# Mutating a minibinder against a bacterial cupin

The target is a bacterial cupin.

Target sequence: MVMVFLLPSYNGCNMIRRNISEMEGTAVEVDGAKGVTMKLLAGKEDGAPTFAMRHFLVESGGCTPKHEHPWEHEVLVLSGEGELECGGEVIAIRGGDGLFVPGDTLHQFRNTSENSMEFLCIVPVESPCGQCVPGS

Starting binder sequence: GLEELKREAMRLLEELVRRYGYSEKDRKRIAKPIRMIAKNRKLMRKLIAVLKEALQMPSGEESYKKVMSFFMLNMP

Folding the sequences together gives this model.
């Protein structure tokens, strides 16, 4: 069965609308992730040329991987509280916080509370190229 | 099994390095997330398909971007 026609899309201005409460998330099953669910709100397959917008839910005691990569994150904490570790610093975070995580910086989001933590995460639709020239 | 998928992904990475001359830095940037997803059969199968497509790109820049964009879109 093809499920494509169930995706929200409209013909007029080609806008899309997705409500987090109406979406089924995907468990993030990668090494170092615990209790994390992702929902893609808008991205490349919708025709977005620059940014992908993703929702993350981190369960109590959960965390994202502690890792680094070439792309940056722009984050708005939607609800809950926890910690962001970034570049060796650890800060408390809570709903309403706007955050910037630079590319190539070791980072991890942790939910140290007893409630869910949710955040909106914006990344580029295409990874920046750090060293893409053959043979340096 | 999962070990076979990991070995195939690593073989394809080495082929990419050989074909396009990726720097050691860029090789490591690809190898690490391969290891992070290595126990996820679904993601590993998708990655292998992406690596095969990357080998067909006209340049190392296009090849590298294709692989890294896979990780960006599938990892937090």
């Amino acid at each position: 069965m093809v499920m494509v026609f169930l995706l929200p899309s409209y013909n007029g201005c080609n806008m899309i609308r997705r409500n987090i409460s109406e979406m089924e998330g995907t468990a993030v099953e990668v090494d170092g992730a615990k209790g994390v669910t992702m929902k893609l709100l808008a991205g490349k397959e919708d025709g977005a040329p620059t940014f992908a917008m993703r929702h993350f839910l981190v369960e109590s005691g959960g965390c994202t991987p502690k890792h680094e990569h070439p792309w940056e994150h722009e984050v708005l904490v939607l609800s809950g509280e926890g910690e962001l570790e970034c570049g060796g610093e650890v800060i408390a975070i809570r709903g309403g916080d706007g955050l910037f995580v630079p590319g190539d910086t070791l980072h991890q989001f942790r939910n140290t509370s007893e409630n869910s933590m949710e955040f909106l995460c914006i990344v580029p639709v295409e990874s920046p190229c750090g060293q893409c020239v053959p043979g340096s | 099994g999962l070990e076979e998928l990991k070995r195939e992904a690593m073989r394809l990475l080495e082929e990419l390095v050989r074909r396009y001359g990726y720097s050691e830095k860029d090789r490591k940037r690809i190898a690490k997330p391969i290891r992070m997803i290595a126990k996820n059969r679904k993601l590993m199968r998708k990655l292998i398909a992406v690596l095969k497509e990357a080998l067909q790109m006209p340049s190392g820049e296009e090849s590298y971007k294709k692989v890294m964009s896979f990780f960006m879109l599938n990892m937090p």

All structures and binding effects described here are computed estimates that only experiments could confirm.

## Step 1: M36W + P76K

The predicted consequence of M36W + P76K was greatly weakened binding. In the parent, M36 in helix 2 had packed against target P65 and H67 and made a backbone hydrogen bond with target D31. The C-terminal P76 had nestled against target V28, F56, T64 and P65. The variant yielded no reliable pose. Tryptophan's bulk or lysine's charge may have suited these largely nonpolar surfaces poorly.

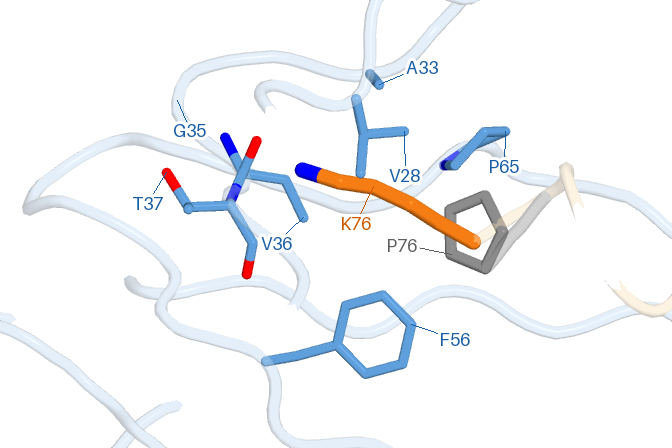
P76K near target V28, F56 and P65, with the variant overlaid on the parent's pose (old side chain gray, new one orange, target residues blue). These views use one predicted model apiece and draw its polar contacts as dashes; some don't hold up in repeat predictions, and the text doesn't count them.

## Step 2: I37R + K65E

In the presence of I37R + K65E, modelled binding appeared sharply diminished. I37 in helix 2 had touched target V30, and K65 in helix 4 had lain along target E126 and C129. No dependable complex emerged. Placing a charge against valine, or an acid beside glutamate, could each have been costly.

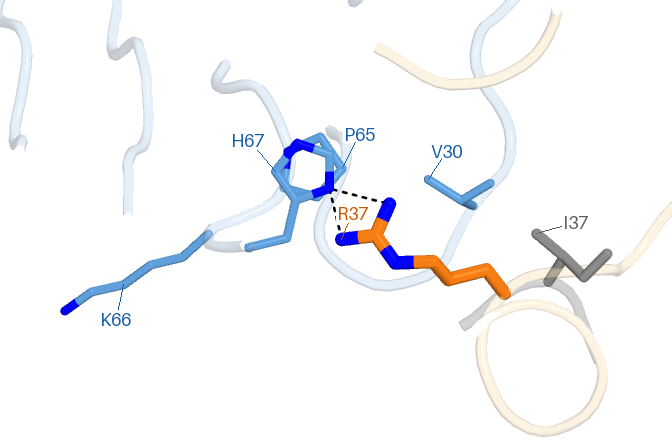
I37R with target V30, P65, K66 and H67.

## Step 3: R29E + F71G

With R29E + F71G applied, predicted binding was heavily reduced, and the binder's placement became uncertain. R29 in helix 2 had rested on target P70 and formed a salt bridge with target D104, which glutamate would repel. F71 had only grazed target W71, but glycine could have destabilized helix 4.

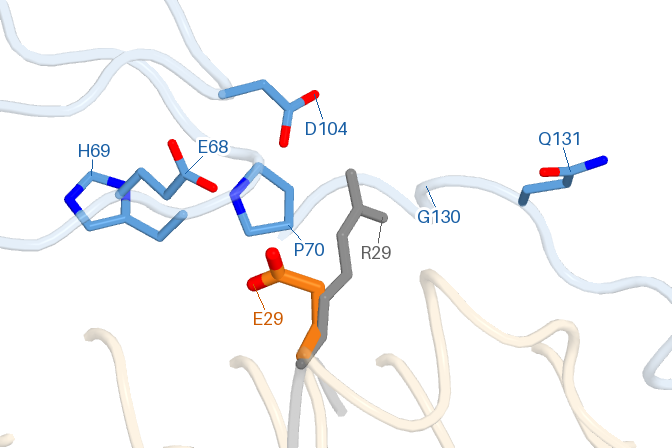
R29E with target H69, P70 and D104.

## Step 4: M75L

Our calculations indicated that M75L favored complex formation. In the binder's C-terminal loop, M75 had offered a backbone hydrogen bond to target R54. Leucine kept that bond and added packing against target V30 and H67, suggesting that its branched shape fitted better. This variant became the parent.

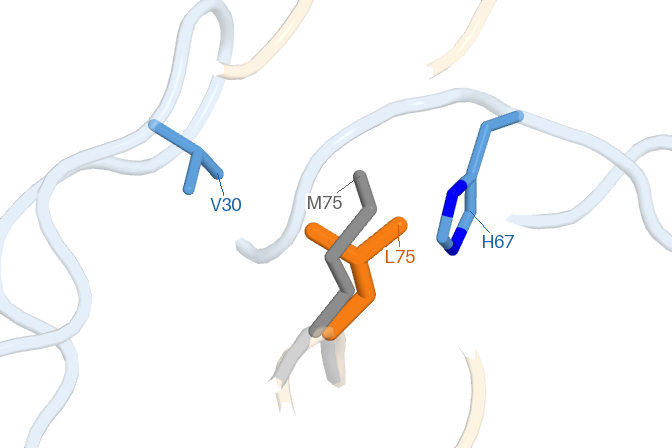
M75L with target V30 and H67.

## Step 5: R29Y

The binder was altered by R29Y, and its predicted grip stayed about as it was. Tyrosine replaced the salt bridge to target D104 with a hydrogen bond and spread its packing across target E68, H69 and P70. Binder K25 took up a salt bridge with D104. Gains and losses apparently balanced, and the parent was retained.

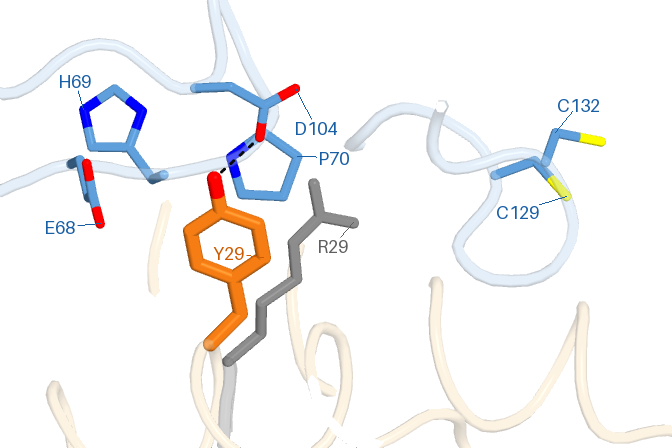
R29Y with target E68, H69, P70 and D104.

## Step 6: I37V + L43P

The computed consequence of I37V + L43P was far weaker binding, with no trustworthy pose. Binder I37 had packed on target V30, which L43 in helix 3 only brushed. Valine shortened a nonpolar side chain, while proline may have disrupted the helix. Their effects could not be separated.

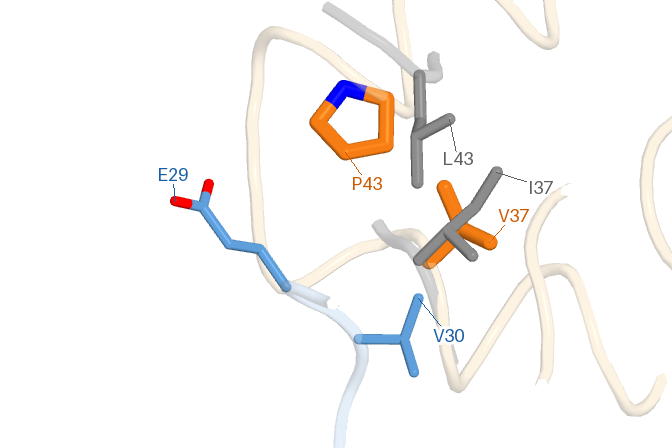
I37V + L43P with target E29 and V30.

## Step 7: Y22L + D26A

In the presence of Y22L + D26A, predicted binding appeared enhanced. Binder loop residue Y22 had made no lasting contact, whereas leucine lightly touched target C132, V133 and P134. In helix 2, D26 had lain against target Q131, and alanine met C132 instead. Binder S23 gained hydrogen bonds to the backbone of target Q131 and C132. The smaller side chains perhaps let this target loop settle closer. Both mutations were carried forward.

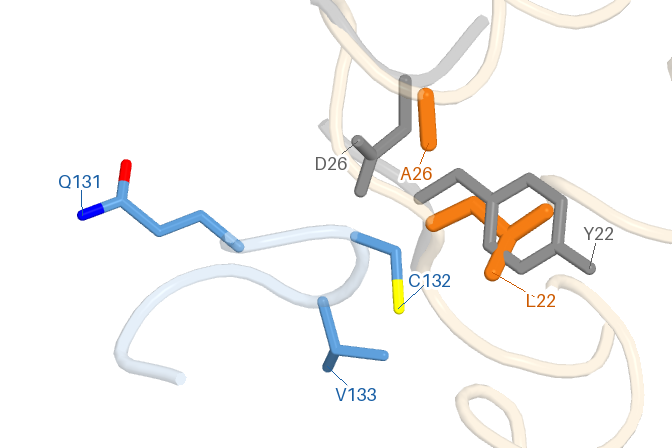
Y22L + D26A with target Q131, C132 and V133.

## Step 8: K65E

With K65E applied, computed binding was severely reduced. Binder K65 had packed on target E126 and C129, forming a salt bridge with E126. Glutamate paired with target K44 instead, and binder E61 lost its contacts with target C129 and C132. Repulsion from E126 was a likely cause, and this mutation could have sufficed to explain step 2.

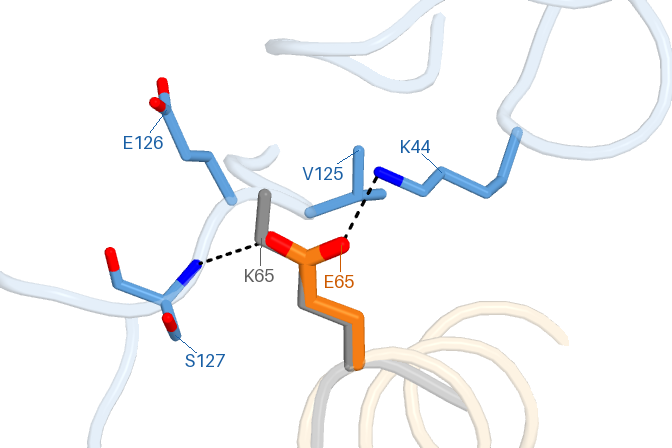
K65E with target K44, E126 and S127, with the parent binder overlaid on the new pose.

## Step 9: E61Y

Our calculations indicated that E61Y disfavored complex formation. E61 in helix 4 had touched target C129 and C132, while tyrosine touched C129 and V133. Despite some new packing nearby, binder S23 lost hydrogen bonds to target Q131 and C132. The large ring may have displaced that target loop.

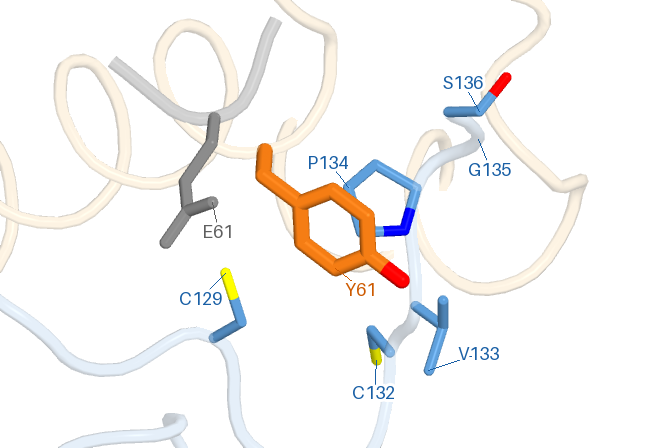
E61Y with target C129, C132 and V133.

## Step 10: L43F + M72W

The binder was altered by L43F + M72W, and its predicted grip was greatly loosened. M72 in helix 4 had been surrounded by target W71 and V123 through S127, while binder L43 hardly reached target V30. No reliable pose remained. Tryptophan may have overfilled its site, although phenylalanine could also have disturbed the binder's fold.

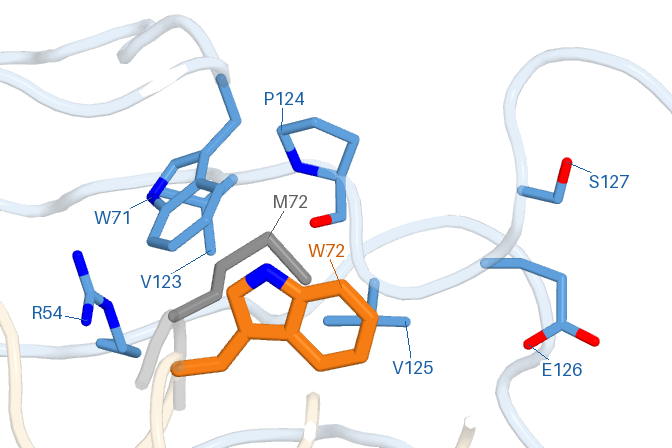
M72W with target R54, W71 and V123 through S127.

## Step 11: S69T

The predicted consequence of S69T was essentially preserved binding. Like serine, threonine at this helix 4 position hydrogen-bonded to the backbone of target S127, and it also touched target E126. Binder R29 lost a hydrogen bond to target G130. Either small hydroxyl side chain seemed acceptable, and the parent kept serine.

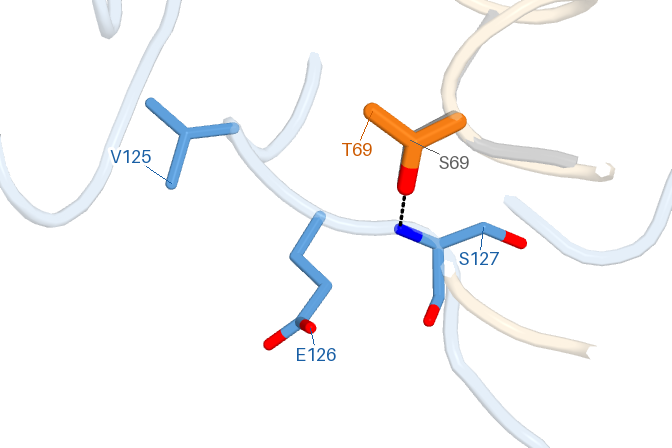
S69T with target V125, E126 and S127.

## Step 12: I37L + L75G

In the presence of I37L + L75G, modelled binding appeared greatly diminished. Binder L37 still touched target V30, as isoleucine had. G75 kept the backbone bond to target R54 but gave up leucine's packing on V30 and H67, and binder P76 lost its hydrogen bond to H67. An underpacked, floppier tail was a plausible explanation, though I37L may have contributed.

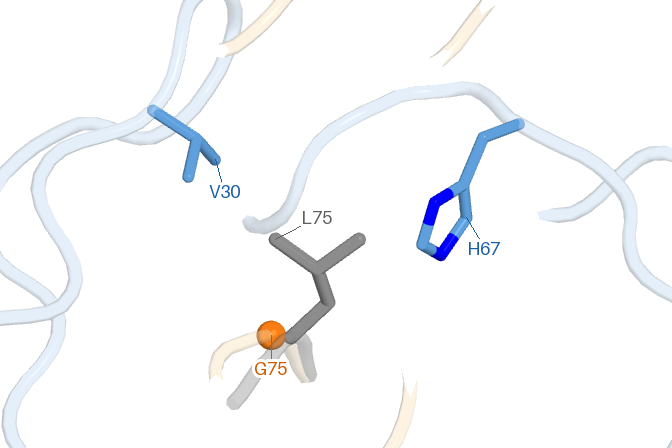
L75G with target V30 and H67.

## Step 13: E61Y + M72T

With E61Y + M72T applied, predicted binding was reduced. Binder Y61 touched target C129 but not C132, and binder S23 again lost hydrogen bonds. T72 retained contact with target W71 and R54 but no longer reached V123 through S127. Since E61Y alone had already scored below the parent, any cost of the shorter, polar threonine remained unclear.

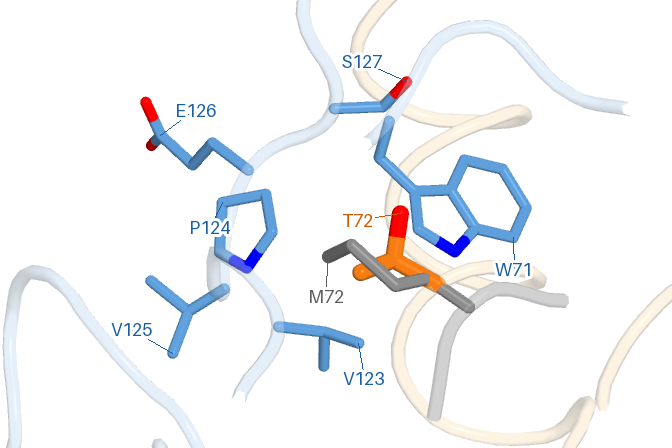
M72T with target W71 and V123 through S127.

## Step 14: K65G + P76V

Our calculations indicated that K65G + P76V strongly disfavored complex formation, leaving no credible pose. Glycine removed the side chain that had bridged to target E126. Valine replaced the rigid proline ring that had fitted against target V28, F56, T64 and P65. Either loss could have been responsible.

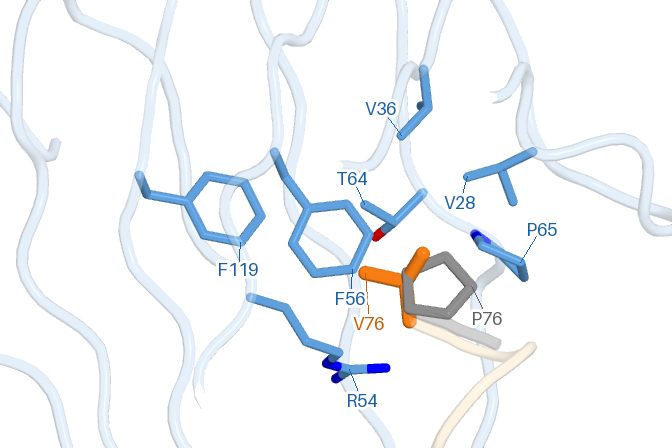
P76V with target V28, F56, T64 and P65.

## Step 15: R29Y + M72I

The binder was altered by R29Y + M72I, and its predicted grip was greatly tightened. Y29 again covered target E68 through P70 and hydrogen-bonded to D104, which also gained a salt bridge from binder K25. I72 kept methionine's contacts with target R54, W71, V123, E126 and S127 but dropped P124 and V125. Binder M68 newly reached target S127.

R29Y alone had been neutral in an earlier parent, so the gain may have involved isoleucine's compact shape or cooperation among mutations. The contacts did not explain its size. Both mutations were carried forward.

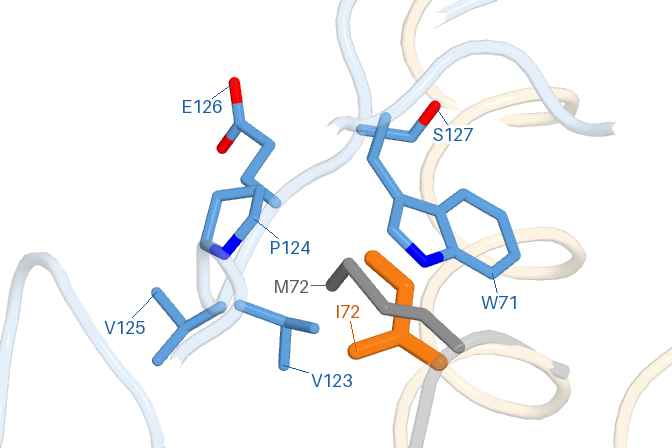
M72I with target W71 and V123 through S127.

## Step 16: M36H

The predicted consequence of M36H was much weaker binding. Histidine still touched target H67 and gained a hydrogen bond to the backbone of E68, but lost methionine's packing on P65 and backbone bond with D31. The binder shifted, and its S23 lost hydrogen bonds to target Q131 and C132. A rigid, polar ring apparently could not stand in for a flexible, nonpolar chain.

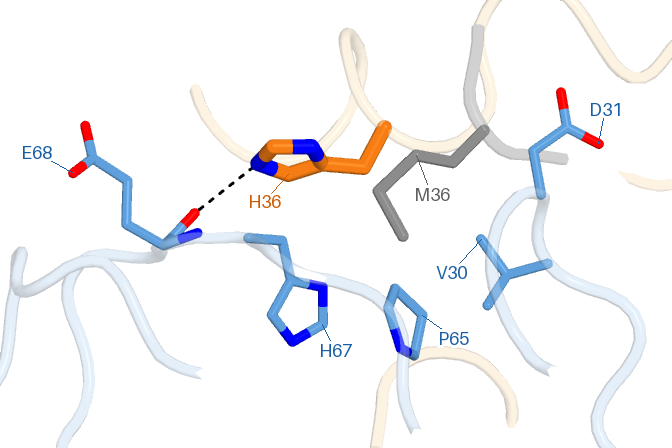
M36H with target D31, P65, H67 and E68.

## The final design

The best design came from step 15 and carried Y22L + D26A + R29Y + M72I + M75L. It had a confidently modelled interface and was predicted to bind far better than the starting binder.

Final binder sequence: GLEELKREAMRLLEELVRRYGLSEKARKYIAKPIRMIAKNRKLMRKLIAVLKEALQMPSGEESYKKVMSFFILNLP

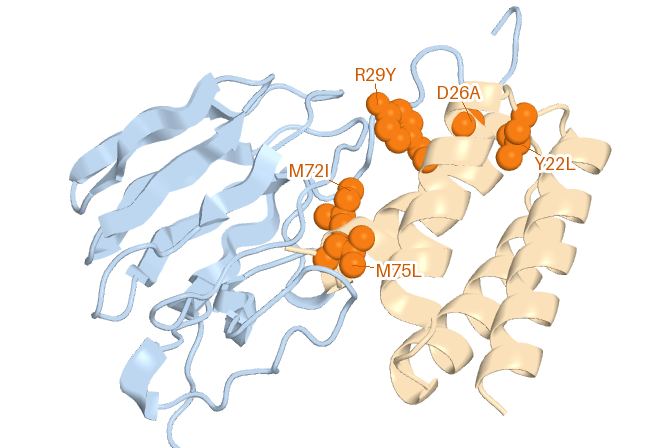
The final complex, with the target pale blue, the binder pale orange and the mutated side chains as orange spheres.

## What the predictions favored

The predictions favored medium-sized nonpolar side chains at the heart of the interface: binder M36 against target P65 and H67, I37 and L75 against target V30, and I72 against target W71 and V123. The best design also kept P76 beside target V28 and F56, although proline was never replaced on its own.

Among polar contacts, they favored a positive charge at binder position 65, facing target E126. Binder position 29 accepted arginine or tyrosine opposite target D104, and position 69 accepted serine or threonine. Binder L22 and A26 were favored as a pair, accompanying hydrogen bonds from S23 to the backbone of target Q131 and C132.

The clearest things to avoid in the binder were glutamate at 65, histidine at 36 and tyrosine at 61. Tryptophan at 36 or 72, glutamate at 29, proline at 43 and glycine at 65, 71 or 75 also warranted caution, though each was tested only alongside another mutation.